Side-chain swaps in a nanobody directed at a MerR family regulator

An aspartate set in a short loop between two helices is the most distinctive residue of this site, a charge flanked by leucines on a largely hydrophobic surface. It belongs to a MerR family transcriptional regulator from Chromatiaceae, here the target of a nanobody (VHH). Every structure and every statement about binding comes from prediction, not measurement.

The target sequence is: MAQIESGIEGIVLDEAVTVSLTELTQLCGANGRAIELMVIEGVLRPQGGQPGDWRFSGEEVRRARRAVRLQHDLDLNLAGAALALDLLDELERLRERLQALERQLGER

The starting nanobody is: EVQLVESGGGLVQPGRSLTLSCAASGFTSILLFVGWYRQAPGKQRELVAAIIGTTLQYADSVKGRFTISRDNAKNSIYLQMNSLRPEDTALYYCAALAADTLRTYWGQGTQVTVSS

Predicted complex (target, then binder):
Amino acid sequence: MAQIESGIEGIVLDEAVTVSLTELTQLCGANGRAIELMVIEGVLRPQGGQPGDWRFSGEEVRRARRAVRLQHDLDLNLAGAALALDLLDELERLRERLQALERQLGER
Amino acid sequence: EVQLVESGGGLVQPGRSLTLSCAASGFTSILLFVGWYRQAPGKQRELVAAIIGTTLQYADSVKGRFTISRDNAKNSIYLQMNSLRPEDTALYYCAALAADTLRTYWGQGTQVTVSS
């Protein structure tokens, strides 16, 4: 079933706040192995070298929650969820560039 | 109004082929994901085949037998089902994820029954 986008983005984190692996599992409703697989597969890129030292930014929290949602809601494997997330990011970047170009053309 | 409408289901004998179609209408953005799902009575819904961007994904149980495709000009998604088995009997749904809303949209389903 579809979920409202605003519900997933409802958690607000200060820019400087990072979370541990344990805290991220609680925020996502996912187990630690699922999050570790996201790091191994490159979906998440935390600071720190060992799982016990990992720190995840607010951006990583949002990305992890979206990945869990996509896997659960659409039965995607992790590779599929990662691809969908990368495509969403690229679409946003392209939309922002298009809007900037449109403003430049309108100034002329 | 956004709609996904499946067609092409029916009763077929084992070993035969069937093509399902899903007509997509009313969408104003790119469909990031399109896929076919199935649900047999008493079972959980499962993903059968998907297109994510240009990448294809298939359930292990249908690899080599089923092919997903889309025709962007007709806004249609297809599932070619070959070498059908009784265990493929299910209600088949198409689904799509719209990039602008991040919402998943579902069709009503079309029944496929494989039996002698």

Numbering runs sequentially along each chain, without an antibody scheme. In the starting model, the binder's CDR1 rests L32 on target L87 and L88, and F33 on target L74 and L76. In CDR2, I52 covers target L76, G80, L83 and A84, while in CDR3, L102 meets target L88 and T104 meets target L74. Framework residues Y37, R45 and L47 gather around the target's loop aspartate, D75. This design is the initial running best, and each step modifies whichever design then holds that place.

With A99D, the binder is predicted to hold the target less firmly. A99, in CDR3, only grazes target L88 and L91, and the aspartate variant has no reliable modelled pose. A carboxylate beside two leucines probably gives up water without finding a partner. The swap is dropped.

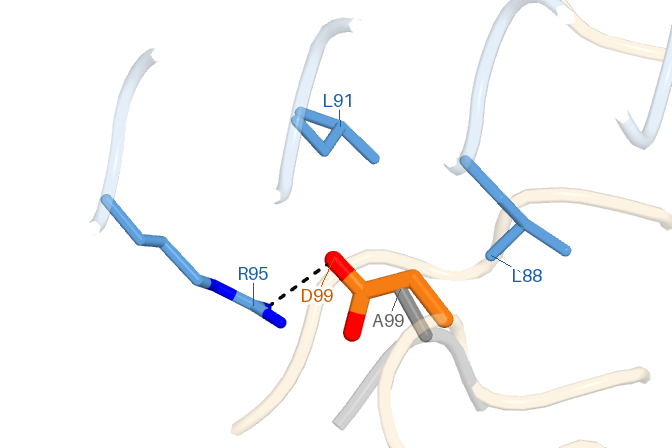
A99D near target L88, L91 and R95, with the old side chain gray, the new one orange and target residues blue. Dashes in these pictures mark polar contacts in a single prediction; some don't hold up in repeat predictions, and the text doesn't count them.

If we introduce L102Y, the prediction is steady binding. The CDR3 leucine lies against target L88, and a tyrosine ring could plausibly offer similar nonpolar surface, but the variant's pose is too uncertain to confirm this. The starting design remains the running best.

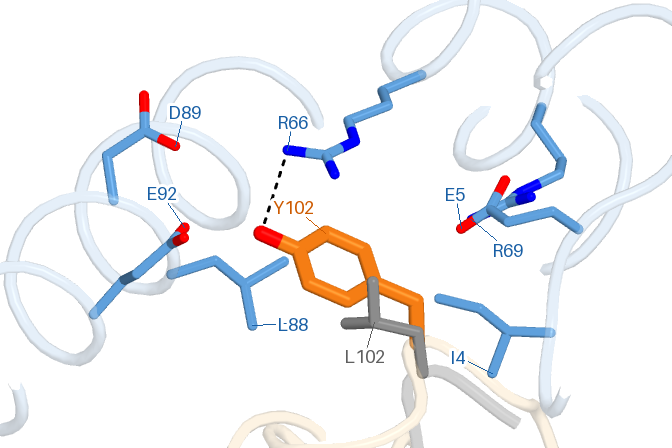
L102Y among target residues including R66, R69, L88 and D89.

Engineered into the running best, L32Y/Q57T loosens predicted binding. Binder L32 sits on target L87 and L88, whereas Q57, in CDR2, skims the target loop around D75. The variant cannot be placed with confidence. Tyrosine may crowd the helix, although its effect cannot be separated from that of threonine, and neither is kept.

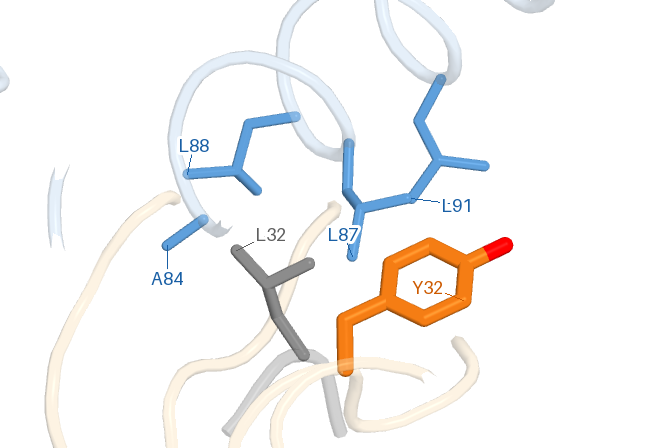
L32Y beside target A84, L87, L88 and L91.

In terms of predicted binding, L32G/I52D is a step backward from the running best. Both original side chains cover hydrophobic parts of the target between L76 and L88, and no dependable pose emerges without them. Glycine removes packing surface and aspartate brings charge to a nonpolar patch, so either could be responsible. The pair is discarded.

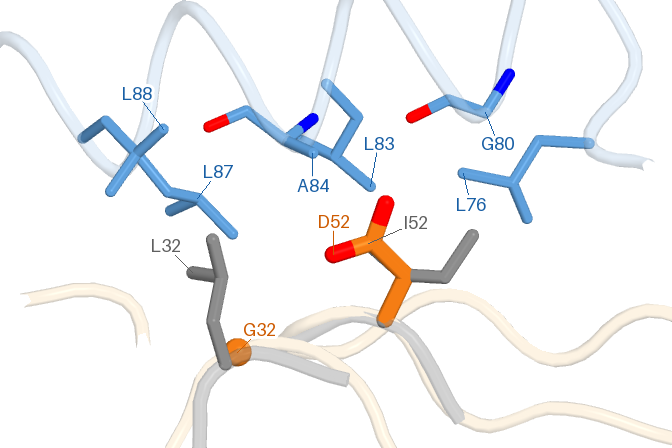
L32G/I52D laid onto the earlier design's pose, with target L76, G80, L83, A84, L87 and L88.

With L32V, the binder is expected to hold the target more firmly. Valine keeps the contacts with target L87 and L88 and adds target A84, while nearby binder I30 settles against target L91. The shorter, branched side chain may let CDR1 sit closer to the helix while remaining hydrophobic. This variant becomes the running best.

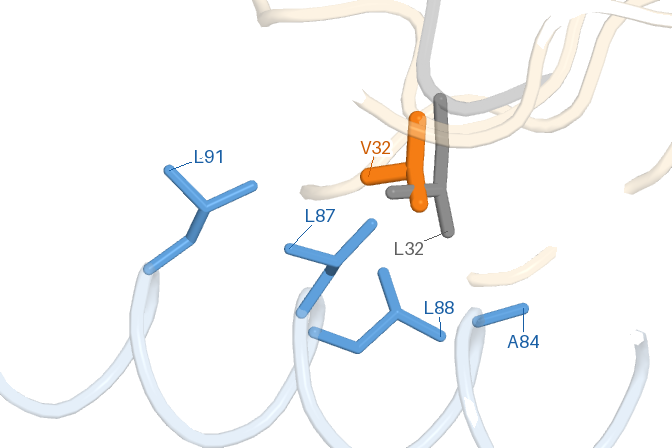
L32V against target A84, L87, L88 and L91.

If we introduce F33I/I52T, what we see is tighter computed binding. Binder I33 retains the phenylalanine's contacts with target L74 and L76 and also reaches A84. Binder T52 keeps target L83 and A84 but leaves G80. Elsewhere, binder L47 and Q57 gain hydrogen bonds to target D75, although binder T55 and L97 lose packing. Smaller side chains may seat the nanobody better against the loop, but neither swap is tested alone. Both are carried forward.

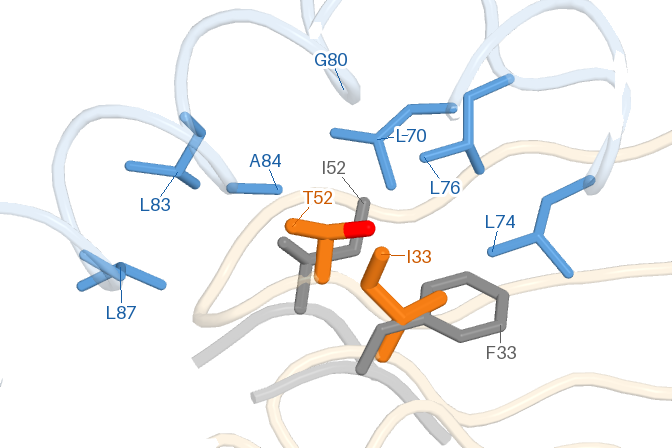
F33I/I52T with target residues including L74, L76, G80, L83 and A84.

Built into the running best, T52I/T54G loosens modelled binding. Isoleucine recovers target L76 and G80, while glycine gives up a faint CDR2 contact with target L83. In CDR1, V32 slips from target A84 and L88, and I33 from target L76. These losses, or a more flexible CDR2, may outweigh the local gain. The running best is unchanged.

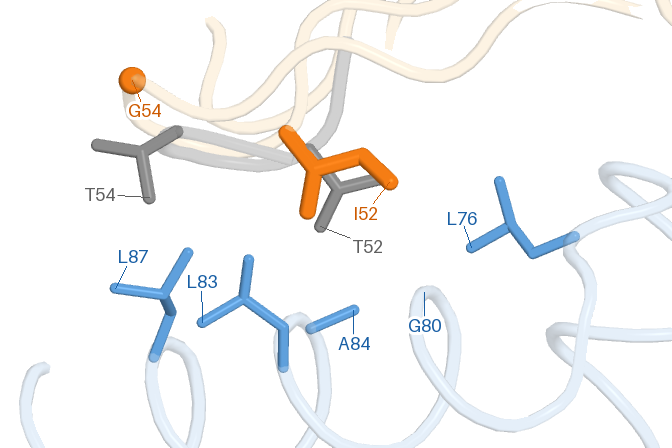
T52I/T54G near target L76, G80, L83, A84 and L87.

In terms of predicted binding, T52Y/L102F is neither a gain nor a loss. Binder Y52 keeps target L83 and trades A84 for L76 and G80, and binder F102 extends from target L88 to R66, R69 and L70. Binder V32, I33 and Q57 each lose some packing, however, which may offset the added aromatic surface. Neither swap is retained.

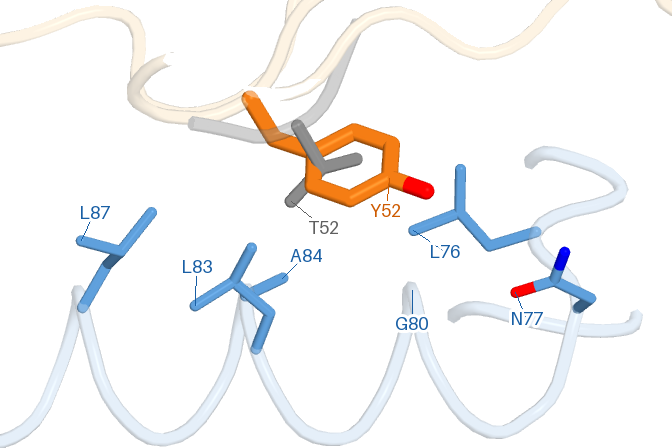
T52Y beside target L76, N77, G80, L83, A84 and L87.

With G53R/A99Q, the binder is predicted to hold the target far less firmly. G53 in CDR2 lies at the fringe of target L83 and L87, and binder A99 at the fringe of target L88, L91 and R95. No trustworthy pose is available for the variant. Long polar side chains may fit poorly beside these leucines, and the pair is set aside.

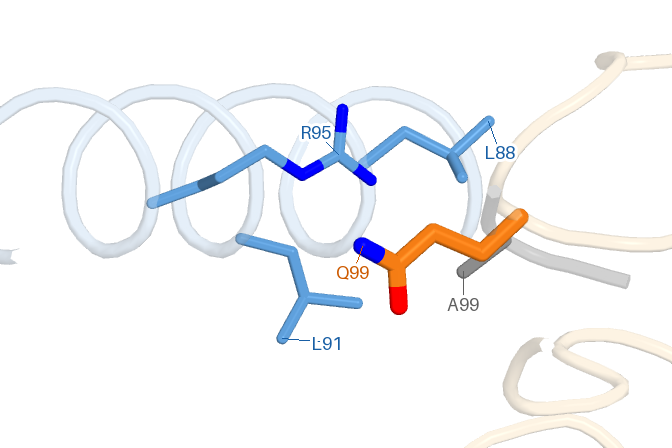
A99Q near target L88, L91 and R95.

If we introduce T52I/L102E, the expected result is tighter binding. Binder I52 adds target L76 to its contacts with L83 and A84. Binder E102 still lies against target L88 and now forms a salt bridge with target R66. Glutamate seems suited to this boundary, offering methylene groups to the leucine and a carboxylate to the arginine, although the gain belongs to the pair. Both swaps enter the running best.

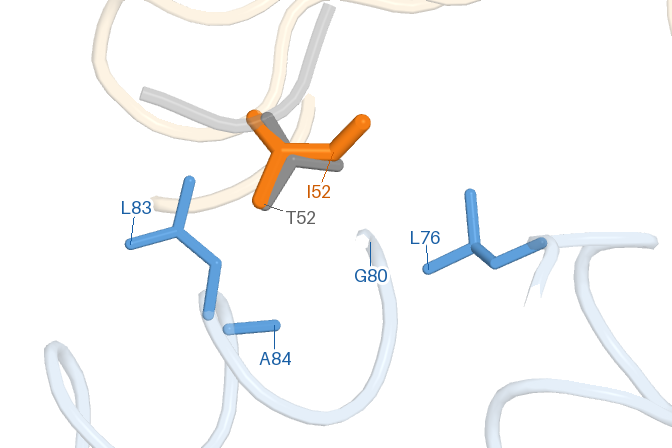
T52I against target L76, G80, L83 and A84.

Engineered into the running best, A99S/E102D weakens predicted binding. Serine gains a hydrogen bond to target R95 that alanine cannot make. Aspartate keeps the salt bridge to target R66 but, being a methylene shorter, no longer covers target L88, and binder L97 loses target L74 and L88. The new polar contact apparently does not repay the lost packing, and the pair is dropped.

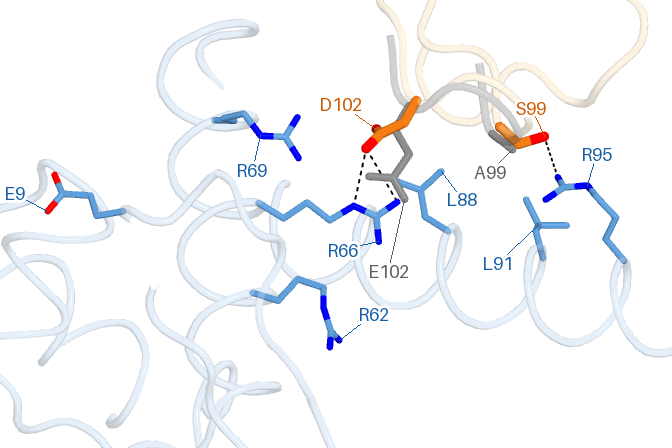
A99S/E102D with target residues including R66, L88, L91 and R95.

For computed binding, G53Y/E102R is a setback relative to the running best. Tyrosine leans on target L87, which glycine scarcely reaches. Arginine keeps target L88 and pairs with target D89, but it puts a positive charge close to target R66, the glutamate's former partner. That repulsion is a likely contributor. Neither swap is kept.

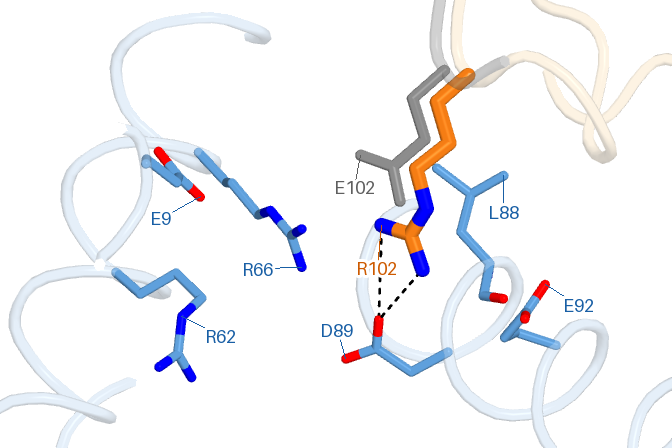
E102R among target residues including R62, R66, L88 and D89.

With I30L/I33L, the binder is modelled as holding the target just as firmly. Binder position 30 meets target L91 with either isomer, while position 33 shifts from target L74 and A84 to L76. These conservative CDR1 swaps appear to redistribute hydrophobic contact without improving it, so the running best keeps both isoleucines.

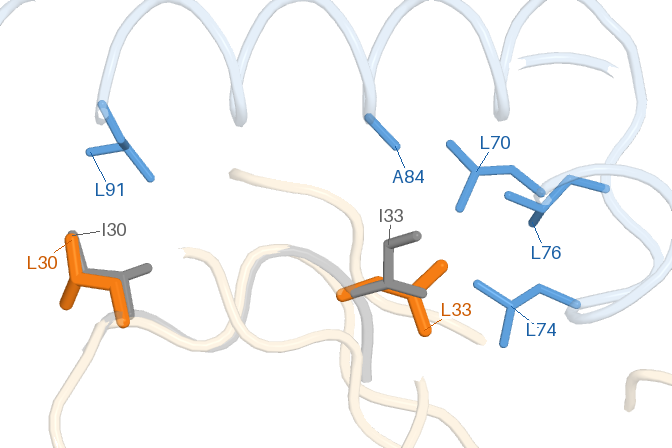
I30L/I33L with target L70, L74, L76, A84 and L91.

If we introduce I30M/E102W, the prediction is looser binding. Methionine only brushes target L91, where isoleucine packs. Tryptophan spreads across target R66, L70, L85 and L88 but cannot reproduce the glutamate's salt bridge. A broader footprint seems insufficient to cover these losses, and the running best stands.

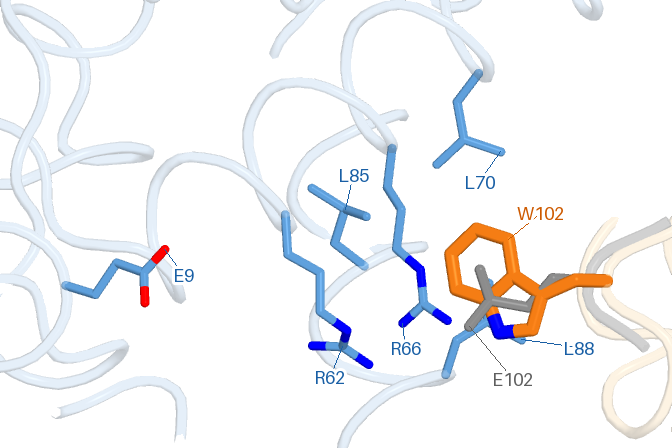
E102W beside target residues including R66, L70, L85 and L88.

Placed in the running best, I30L/E102G loosens predicted binding. Leucine maintains the contact with target L91, whereas glycine abandons both target R66 and L88. Since I30L is tolerated alongside I33L, removal of the glutamate is the likelier cause. The pair goes no further.

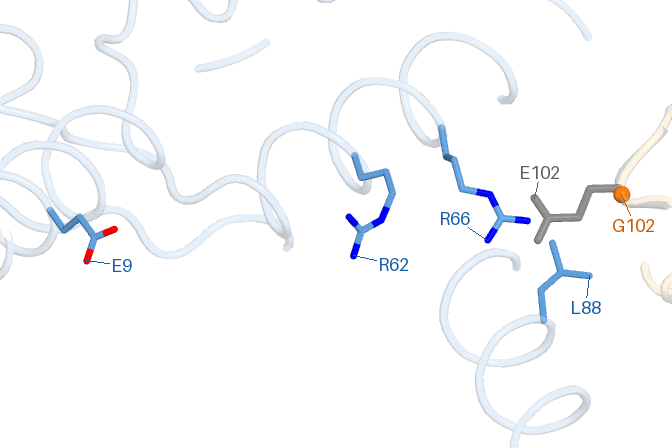
E102G near target E9, R62, R66 and L88.

In terms of modelled binding, I33V/G53W is level with the running best. Valine keeps target L74 and exchanges A84 for L76, and tryptophan turns the glycine's marginal approach to target L87 into packing. Binder position 53 can therefore accommodate bulk, at least in this combination, but the pair brings no net benefit and is not adopted.

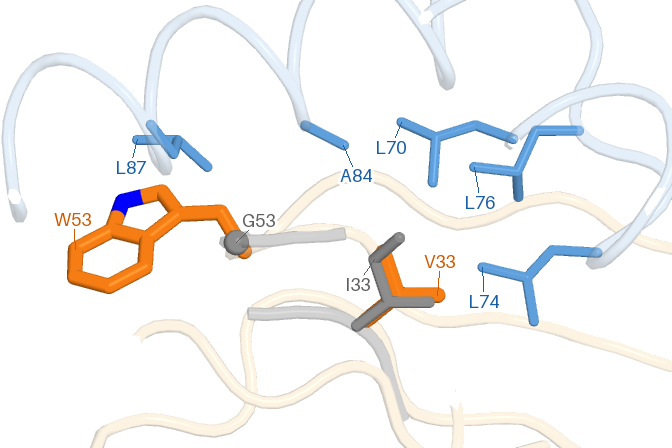
I33V/G53W with target L70, L74, L76, A84 and L87.

With I33H/E102D, the binder is expected to hold the target far less firmly. Binder I33 ordinarily lies on target L74 and A84, and binder E102 spans target R66 and L88. The new contacts cannot be read from so uncertain a pose. A polar ring in the hydrophobic centre may compound the cost of shortening the acid. Both swaps are discarded.

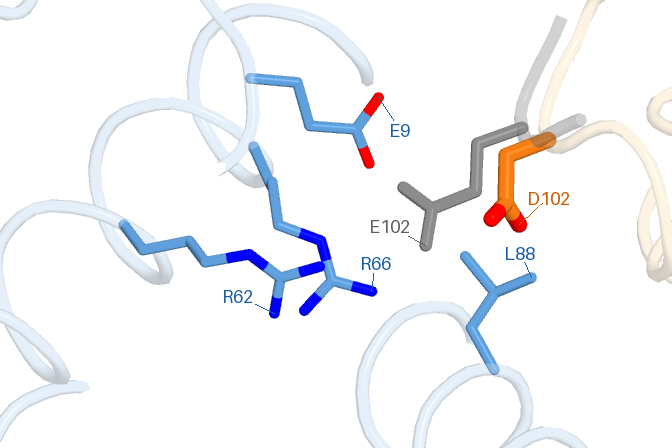
E102D laid onto the earlier design's pose, with target E9, R62, R66 and L88.

If we introduce I33V/I52F, what we see is looser computed binding. Valine again moves from target A84 to L76, and phenylalanine keeps target L76 and L83 but trades A84 for G80. Neither position now covers that alanine, which may matter, though the contacts do not settle the cause: I33V and an aromatic residue at binder position 52 are each tolerated in other pairs. The running best is retained.

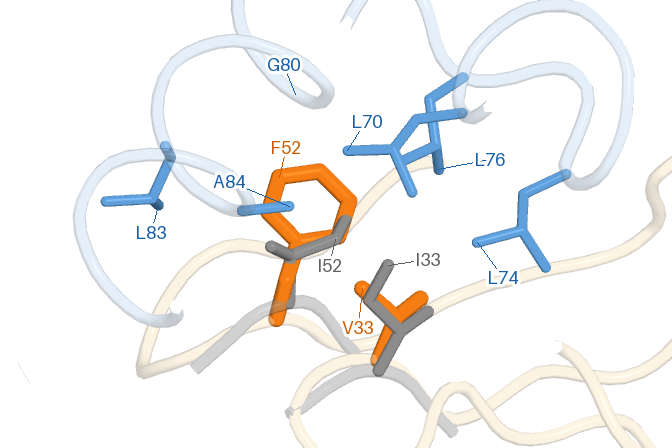
I33V/I52F beside target L70, L74, L76, G80, L83 and A84.

Engineered into the running best, I33R/I52L greatly loosens predicted binding. Together the two isoleucines cover target L74, L76, L83 and A84, and the variant finds no reliable pose. Burying arginine in this patch is probably more costly than exchanging isoleucine for leucine, although the effects are not separated. Neither swap is kept.

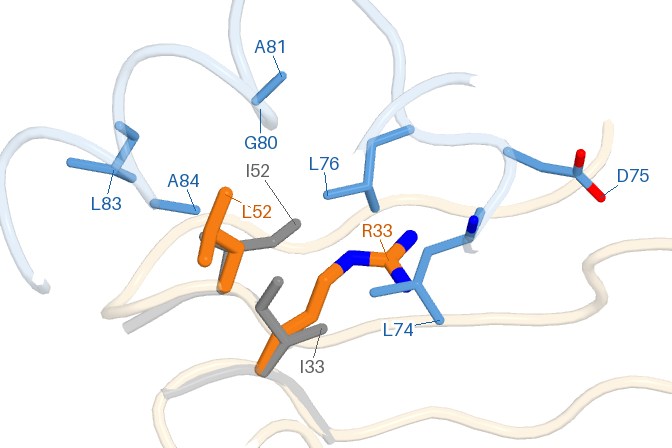
I33R/I52L laid onto the earlier design's pose, with target residues including L74, D75, L76, L83 and A84.

The best design overall is the one reached with T52I/L102E. Because binder position 52 returns to isoleucine, it differs from the start only by L32V/F33I/L102E. Its predicted binding is far better than that of the start, and its interface is modelled with confidence.

Its sequence is: EVQLVESGGGLVQPGRSLTLSCAASGFTSILVIVGWYRQAPGKQRELVAAIIGTTLQYADSVKGRFTISRDNAKNSIYLQMNSLRPEDTALYYCAALAADTERTYWGQGTQVTVSS

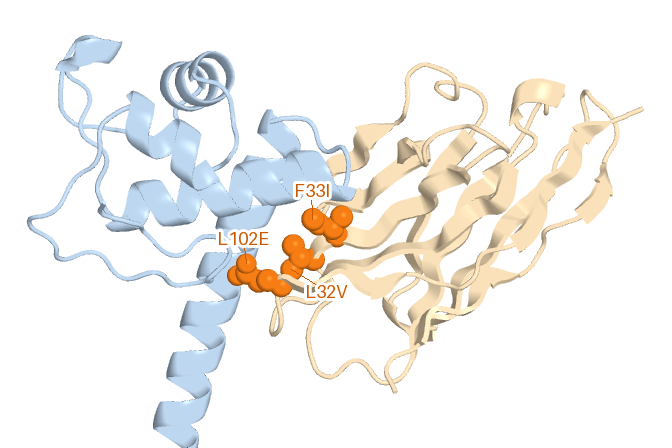
The whole final complex, with the target pale blue, the binder pale orange and side chains that differ from the start as orange spheres.

Against this target, the predictions favor a compact aliphatic centre with polar contacts at its edges. Binder I30 and V32 follow the target helix along L87, L88 and L91, and valine in place of leucine at position 32 is the only gain isolated by a single swap. Binder I33 and I52 cover target L74, L76, L83 and A84, supported by binder T55, L97 and T104. Leucine or valine can serve at position 33, and threonine at position 52, depending on their neighbours. The target loop around D75 is held by binder Y37, L47 and Q57 through hydrogen bonds involving backbone atoms. At binder position 102, the favored residue is glutamate, which can pair with target R66 while resting on target L88.

The predictions disfavor charged or strongly polar side chains facing the leucines, as in variants with histidine or arginine at binder position 33 or aspartate at 52 or 99. Position 99 fares best as alanine, and variants with glycine or tyrosine at 32 fall behind, as does every variant that replaces binder E102. Most of these preferences are inferred from paired swaps, but together they suggest matching size and charge closely to the site, since the added contacts of large aromatic rings bring no predicted gain.